Scientist: The target is a hotdog fold thioesterase from Flavobacteriia.

Target sequence: METLEITYTDVGDNFMTASMPVTSKVHQPDGVLNGGATVALAESLGGAASHVFVDTSKYLVRGVEIAANHLKSVRSGHVHAKAVLLHKGRTLQLWDIKVTDDEGNLISVVKLTNILLPKS

Starting nanobody, numbered sequentially along the chain: QVQLVESGGGLVQAGGSLRLSCAASGRTDGIKTMGWFRQAPGKERESVAAIILLIGLTHYADSVKGRFTISRDNSKNTVYLQMNSLKPEDTAVYYCAAFNAGPYWDGDDADYWGQGTQVTVSS

The two are predicted to dock like this:
Amino acid sequence: METLEITYTDVGDNFMTASMPVTSKVHQPDGVLNGGATVALAESLGGAASHVFVDTSKYLVRGVEIAANHLKSVRSGHVHAKAVLLHKGRTLQLWDIKVTDDEGNLISVVKLTNILLPKS
Amino acid sequence: QVQLVESGGGLVQAGGSLRLSCAASGRTDGIKTMGWFRQAPGKERESVAAIILLIGLTHYADSVKGRFTISRDNSKNTVYLQMNSLKPEDTAVYYCAAFNAGPYWDGDDADYWGQGTQVTVSS
Repeated sequence: METLEITYTDVGDNFMTASMPVTSKVHQPDGVLNGGATVALAESLGGAASHVFVDTSKYLVRGVEIAANHLKSVRSGHVHAKAVLLHKGRTLQLWDIKVTDDEGNLISVVKLTNILLPKS
Repeated sequence: QVQLVESGGGLVQAGGSLRLSCAASGRTDGIKTMGWFRQAPGKERESVAAIILLIGLTHYADSVKGRFTISRDNSKNTVYLQMNSLKPEDTAVYYCAAFNAGPYWDGDDADYWGQGTQVTVSS
């Protein structure tokens, strides 16, 4: 998993960003970025964001669902993911994750749902 | 349960440098982010810099970008603020803060505060 070379790049009030290089390590046989690698980027980002934004002394964070729509192929460069927190409930978090190429074109849209389990 | 101890403050001439340290002790395993805030006389306390300890990602106030650098030594539970090209307007009490959860930037209260260390920049 370290071979994906995911780098977290920014954090703000309700968002976190990351990037991942598009190399042969993440290609499918026709030379474009594997959709599964894009999902891995989004899930890694959502997990890191949840770690930052949840008090893990009180809650365990577990993924419930990740849903992705892949809109555009990418062969090289980097992909950039931005996770924005759409809903923060007592037990559920919903992250909207947009993945773009180096030119800002939308590559994939991902929704990540996490559950917060109390540690009591 | 967590104690934060700042050091490194003092008097410096404009254009000079100082390095602040903040050592955390006690039950530190729940701390996600550490950062620096400052309060000048007659002003509200403001965020200066922060670092997410696990991944090393940093954030800076616009007024200090390019001049200040926050860093960490996780083996010592310590964060540092390197302050270069200091200006009189940087004069303030600098406070170390630690956060069990975010957001750490938009005015959420820190879970732990240090006692503060005075930085005075003379013209």

All structures and binding effects here are computed predictions that experiments would have to confirm.

What does L54Y+G102A do?

Colleague: The binder's Leu54, in CDR2, rests on target His51, while Gly102, in CDR3, makes a backbone hydrogen bond with target Val52. The variant is predicted to bind about as well as the start. Tyr54 also reaches target Ala48 and Ala102 keeps the bond, so both seem tolerated without a net gain.

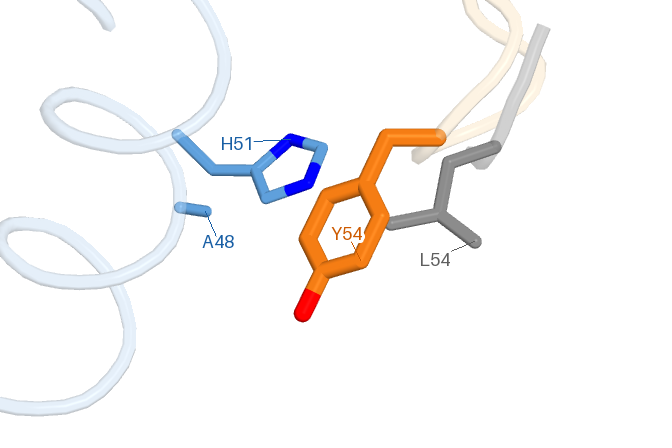
L54Y beside target Ala48 and His51, with the old side chain gray, the new one orange and target residues blue. The close-ups each come from a single predicted structure, whose polar contacts are dashed; the discussion ignores those that don't recur across predictions.

Scientist: And L54I, at the same leucine against target His51?

Colleague: Predicted binding is essentially unchanged, so the start remains our baseline. The pose is too uncertain to assign contacts, but position 54 appears to accept differently shaped hydrophobic side chains.

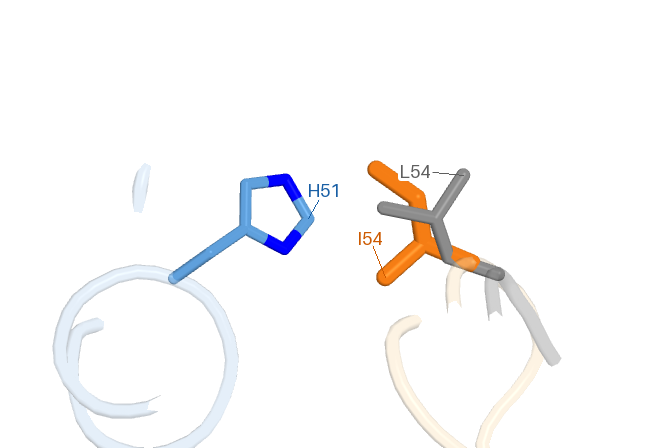
L54I next to target His51.

Scientist: What about L57A in CDR2?

Colleague: Leu57 lies across the target strand at Thr9, Asp10 and Val11. With alanine, the nanobody is predicted to bind worse. No reliable pose emerges, though a lone methyl group probably cannot cover the surface that leucine does.

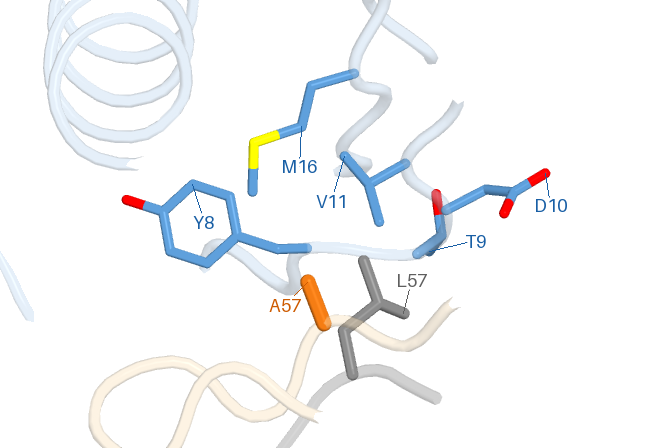
L57A with target Tyr8, Thr9, Asp10, Val11 and Met16.

Scientist: How does I52L+Y104L fare?

Colleague: Ile52, in CDR2, touches target Val11 and Val52, and Tyr104, in CDR3, also meets that Val11. The prediction is level with the baseline. Neither leucine can be placed with confidence, but both may preserve enough hydrophobic character for this nonpolar patch.

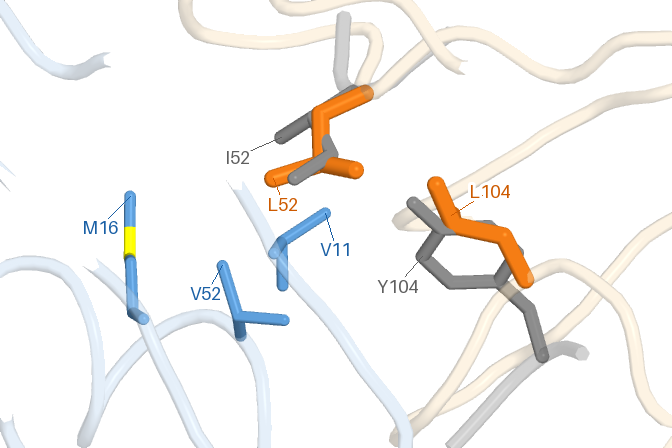
I52L+Y104L around target Val11, Met16 and Val52.

Scientist: Suppose it's methionines, I52M+L57M?

Colleague: Those replace the isoleucine on target Val11 and Val52 and the leucine along Thr9 to Val11. This variant is predicted to bind worse, and its position on the target is unclear. Flexible methionines may fit less snugly than branched side chains, although either change could be responsible.

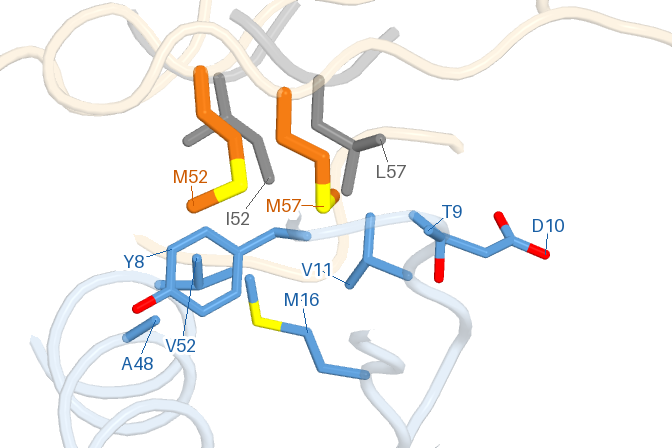
I52M+L57M near target Thr9, Asp10, Val11 and Val52.

Scientist: What happens with A101G+D106E in CDR3?

Colleague: Ala101 sits against target Asp55, and Asp106 is near the like charge of target Asp13. The pair is expected to bind worse. Without a dependable pose I can only infer why: glycine loses a methyl group and may loosen the loop, while glutamate keeps the negative charge.

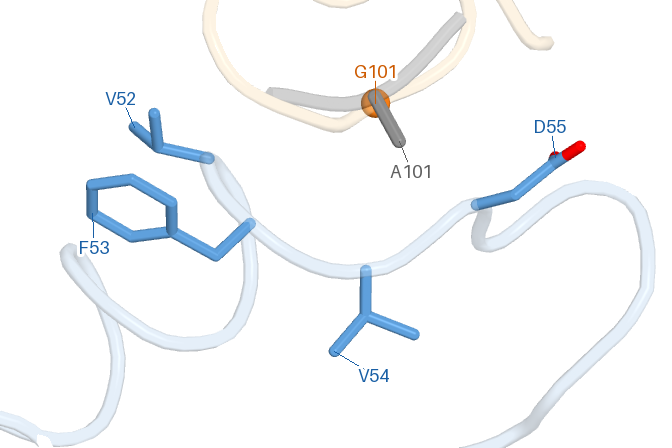
A101G by the target stretch from Val52 to Asp55.

Scientist: And K32N+I55L?

Colleague: Lys32, in CDR1, hydrogen-bonds to target Thr56 and the backbone of His51 and Val54, and leans on His51 and Thr56. Ile55, in CDR2, contacts target Tyr8 and Met16. The variant is predicted to bind worse, with no well-defined pose. Asparagine may be too short for lysine's bonds, but the leucine could also contribute.

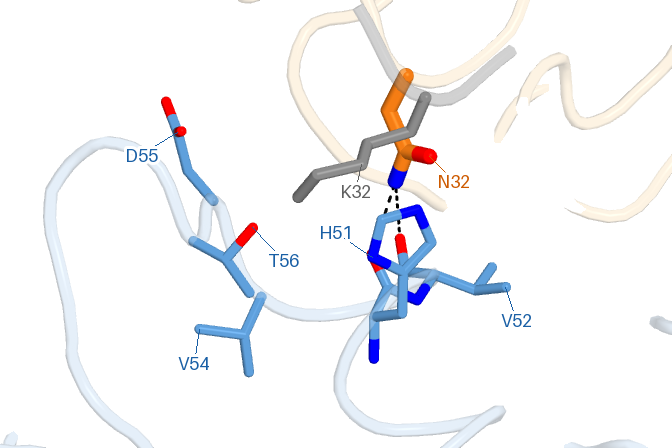
K32N with target His51, Val52, Val54, Asp55 and Thr56.

Scientist: L57V+G102T alters the leucine on the target strand and the glycine bonded to target Val52. What follows?

Colleague: It is predicted to bind worse, and the new contacts are unresolved. Valine may fall short of the strand, or branched threonine may strain the CDR3 backbone. Every replacement of Leu57 so far has accompanied a predicted loss, though only alanine came alone.

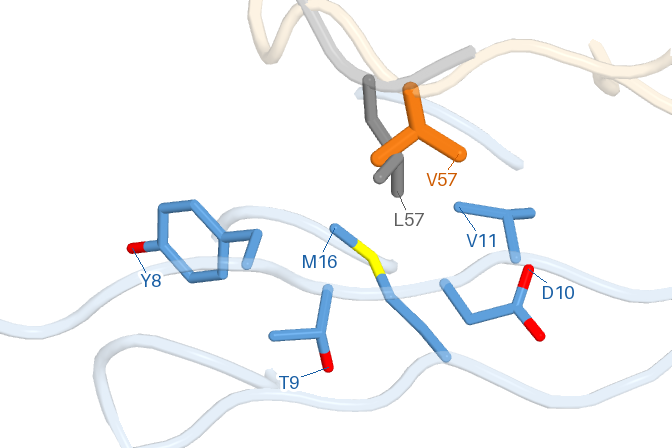
L57V facing target Tyr8 to Val11 and Met16.

Scientist: What about K32R+G102P?

Colleague: Both old residues hydrogen-bond to the target's backbone, Lys32 at His51 and Val54, Gly102 at Val52. Again the variant is predicted to bind worse, and its pose is doubtful. Proline has no backbone NH to donate, and arginine's broad tip may not fit where lysine's does. Either could explain it.

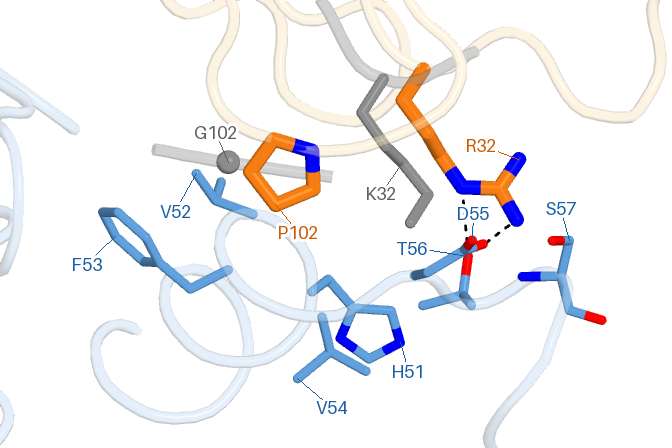
K32R+G102P along the target from His51 to Ser57.

Scientist: How about T33V+A101P?

Colleague: Thr33, in CDR1, has no lasting target contact, while Ala101 meets target Asp55. This combination is predicted to bind worse, so the baseline is still the start. There is no trustworthy pose. Proline might distort CDR3, or losing threonine's hydroxyl might unsettle the nanobody itself.

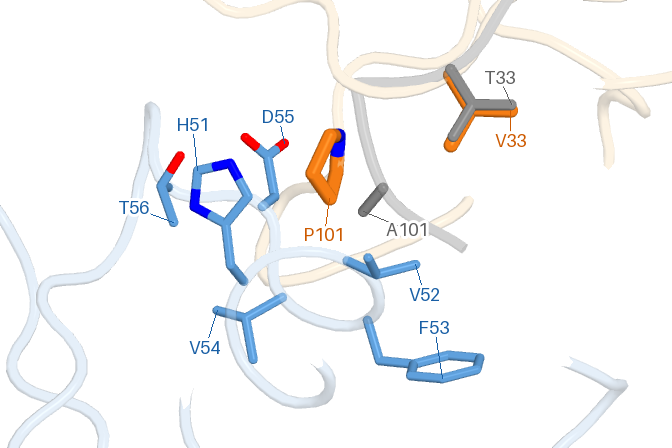
T33V+A101P laid onto the earlier design's pose, with target His51 to Thr56.

Scientist: What does G30S+I55V do?

Colleague: Gly30, in CDR1, makes no consistent contact, and Ile55 sits on target Tyr8 and Met16. The variant is predicted to bind better and becomes the baseline. Ser30 touches target Ser57, and Val55 keeps isoleucine's partners. Lys32 additionally meets target Val52, and Leu57 reaches Tyr8. The smaller valine may let the loops settle closer, but the credit can't be divided.

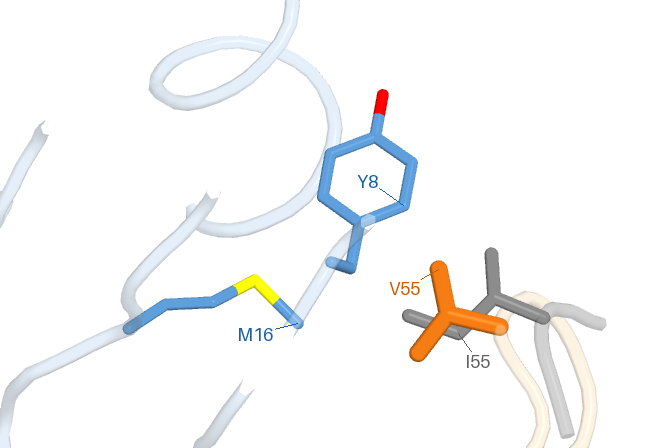
I55V against target Tyr8 and Met16.

Scientist: On that baseline, what of I52V+D109E?

Colleague: Ile52 touches target Val11 and Val52, whereas Asp109, in CDR3, holds no steady contact. The pair is predicted to bind better, and both changes carry forward. The binder's new Val52 keeps the target's Val52 but loses Val11, and Glu109 remains unengaged. A compact side chain may suit the spot, though these contacts don't explain the gain.

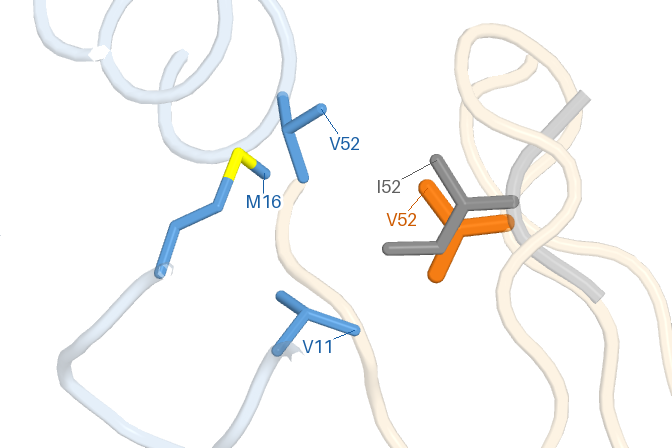
I52V near target Val11, Met16 and Val52.

Scientist: And F99K, at a CDR3 phenylalanine with no regular target contact?

Colleague: It is predicted to bind better, so Lys99 joins the baseline. Lysine makes no steady contact either, which suggests an indirect effect, perhaps on loop shape or on overall charge near the target's aspartates.

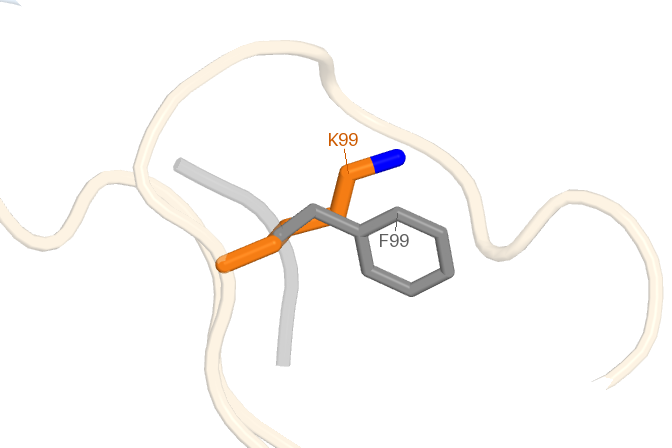
F99K, with no target residue close enough to be drawn.

Scientist: What comes of Y104F+D106R?

Colleague: In the current baseline, neither Tyr104 nor Asp106 holds a steady target contact. Predicted binding stays about the same, so the baseline stands. Phe104 rests on target Gly12 and Arg106 forms a salt bridge with target Asp13. Those charges are complementary, but competition from water may limit what the pairing adds.

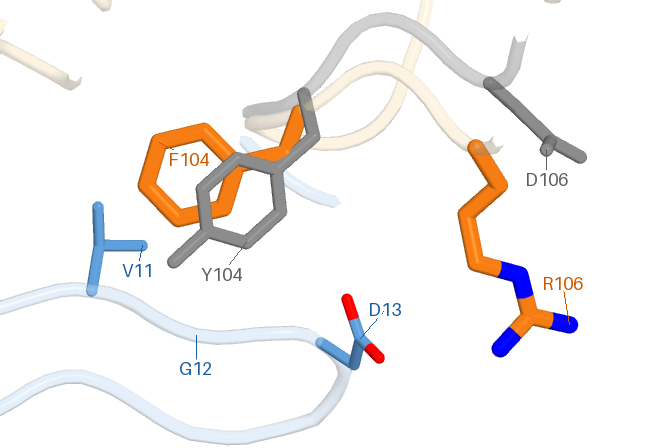
Y104F+D106R beside target Val11, Gly12 and Asp13.

Scientist: And Y104F+G107E, where Gly107 is another CDR3 residue without a stable contact?

Colleague: That is also predicted to bind much like the baseline, and isn't kept. Phe104 lies against target Val11 and Gly12, while Glu107 finds no partner. Phenylalanine has now twice made contact without a net predicted benefit.

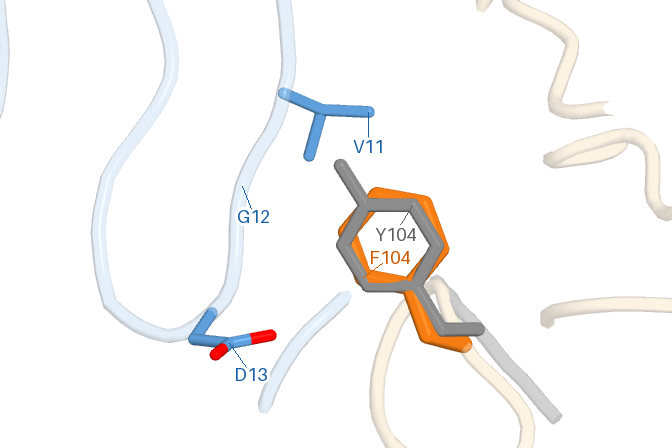
Y104F with target Val11, Gly12 and Asp13.

Scientist: What about R27K+S30D in CDR1?

Colleague: Arg27 only grazes target Ser57, and Ser30 rests against it. The prediction shows no real difference, so neither change is retained. Lys27 has no steady contact, while Asp30 touches target Thr56 and Ser57 and hydrogen-bonds to Thr56. The cost of stripping water from a carboxylate may offset that bond.

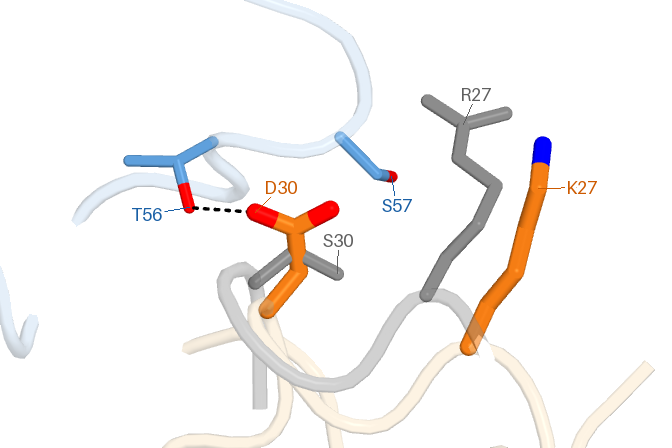
R27K+S30D near target Thr56 and Ser57.

Scientist: How does G102Y do, at the glycine whose backbone bonds to target Val52?

Colleague: It is predicted to bind worse, even though the bond survives and Leu54 gains contact with target Val52. The contacts don't account for the loss. Since alanine seemed tolerated and the threonine and proline variants did not, this position may have little room or favor a flexible backbone.

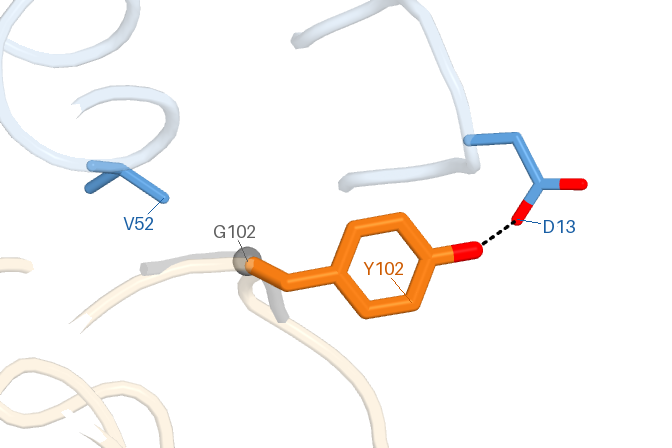
G102Y with target Asp13 and Val52.

Scientist: And W105L+D106R?

Colleague: Neither Trp105 nor Asp106, both in CDR3, engages the target consistently. The variant is predicted to bind better and becomes the baseline. Arg106 forms a salt bridge with target Asp13, Tyr104 now touches Asp13 too, and Leu105 makes no steady contact. The same bridge brought no gain alongside Y104F, so it may depend on its neighbors, or removing the bulky tryptophan may matter in itself.

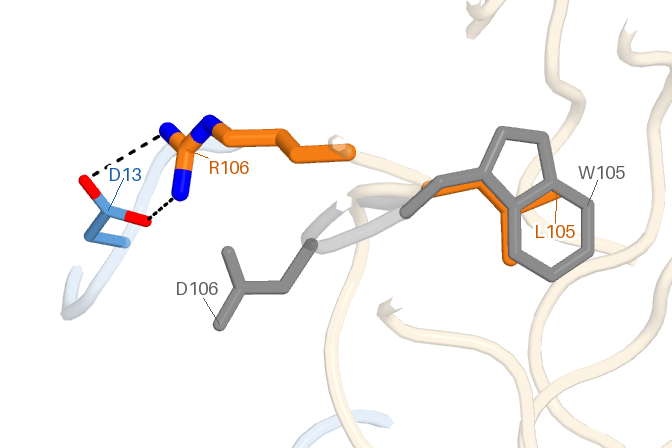
W105L+D106R near target Asp13.

Scientist: Which design comes out best overall?

Colleague: That one, carrying G30S+I52V+I55V+F99K+W105L+D106R+D109E. It is predicted to bind far better than the start, although its modelled interface is only moderately certain.

Final sequence: QVQLVESGGGLVQAGGSLRLSCAASGRTDSIKTMGWFRQAPGKERESVAAIVLLVGLTHYADSVKGRFTISRDNSKNTVYLQMNSLKPEDTAVYYCAAKNAGPYLRGDEADYWGQGTQVTVSS

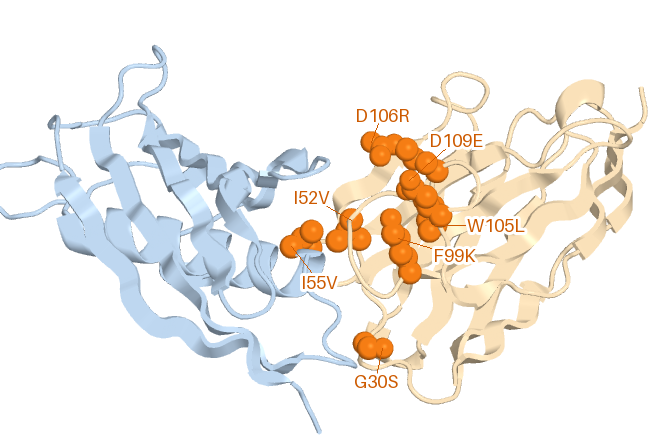
The final complex, with the target pale blue, the binder pale orange and side chains that differ from the start as orange spheres.

Scientist: So what does this target want from a binder?

Colleague: The predictions favor hydrophobic CDR2 side chains of particular sizes: Leu57 along target Tyr8 to Val11, valine at 55 against Tyr8 and Met16, and valine at 52 against the target's Val52. Both valines arrived with other changes, so their individual worth is uncertain. Position 54, by target Ala48 and His51, is more permissive.

Along the target's His51 to Ser57, they favor keeping Lys32 for its hydrogen bonds, Ala101 against Val54 and Asp55, and a very small residue at 102 for the backbone bond to Val52, with Ser30 at the edge. Near target Asp13, they favor Arg106 together with Leu105 and Tyr104. Lys99 is predicted to help without steady contact.

They argue against shortening Leu57 or putting bulk at 102. Less firmly, because those changes came in pairs, they discourage replacing Lys32 or Ala101, proline at 102, and methionines at 52 and 57. An added contact, even a salt bridge, does not by itself ensure better predicted binding.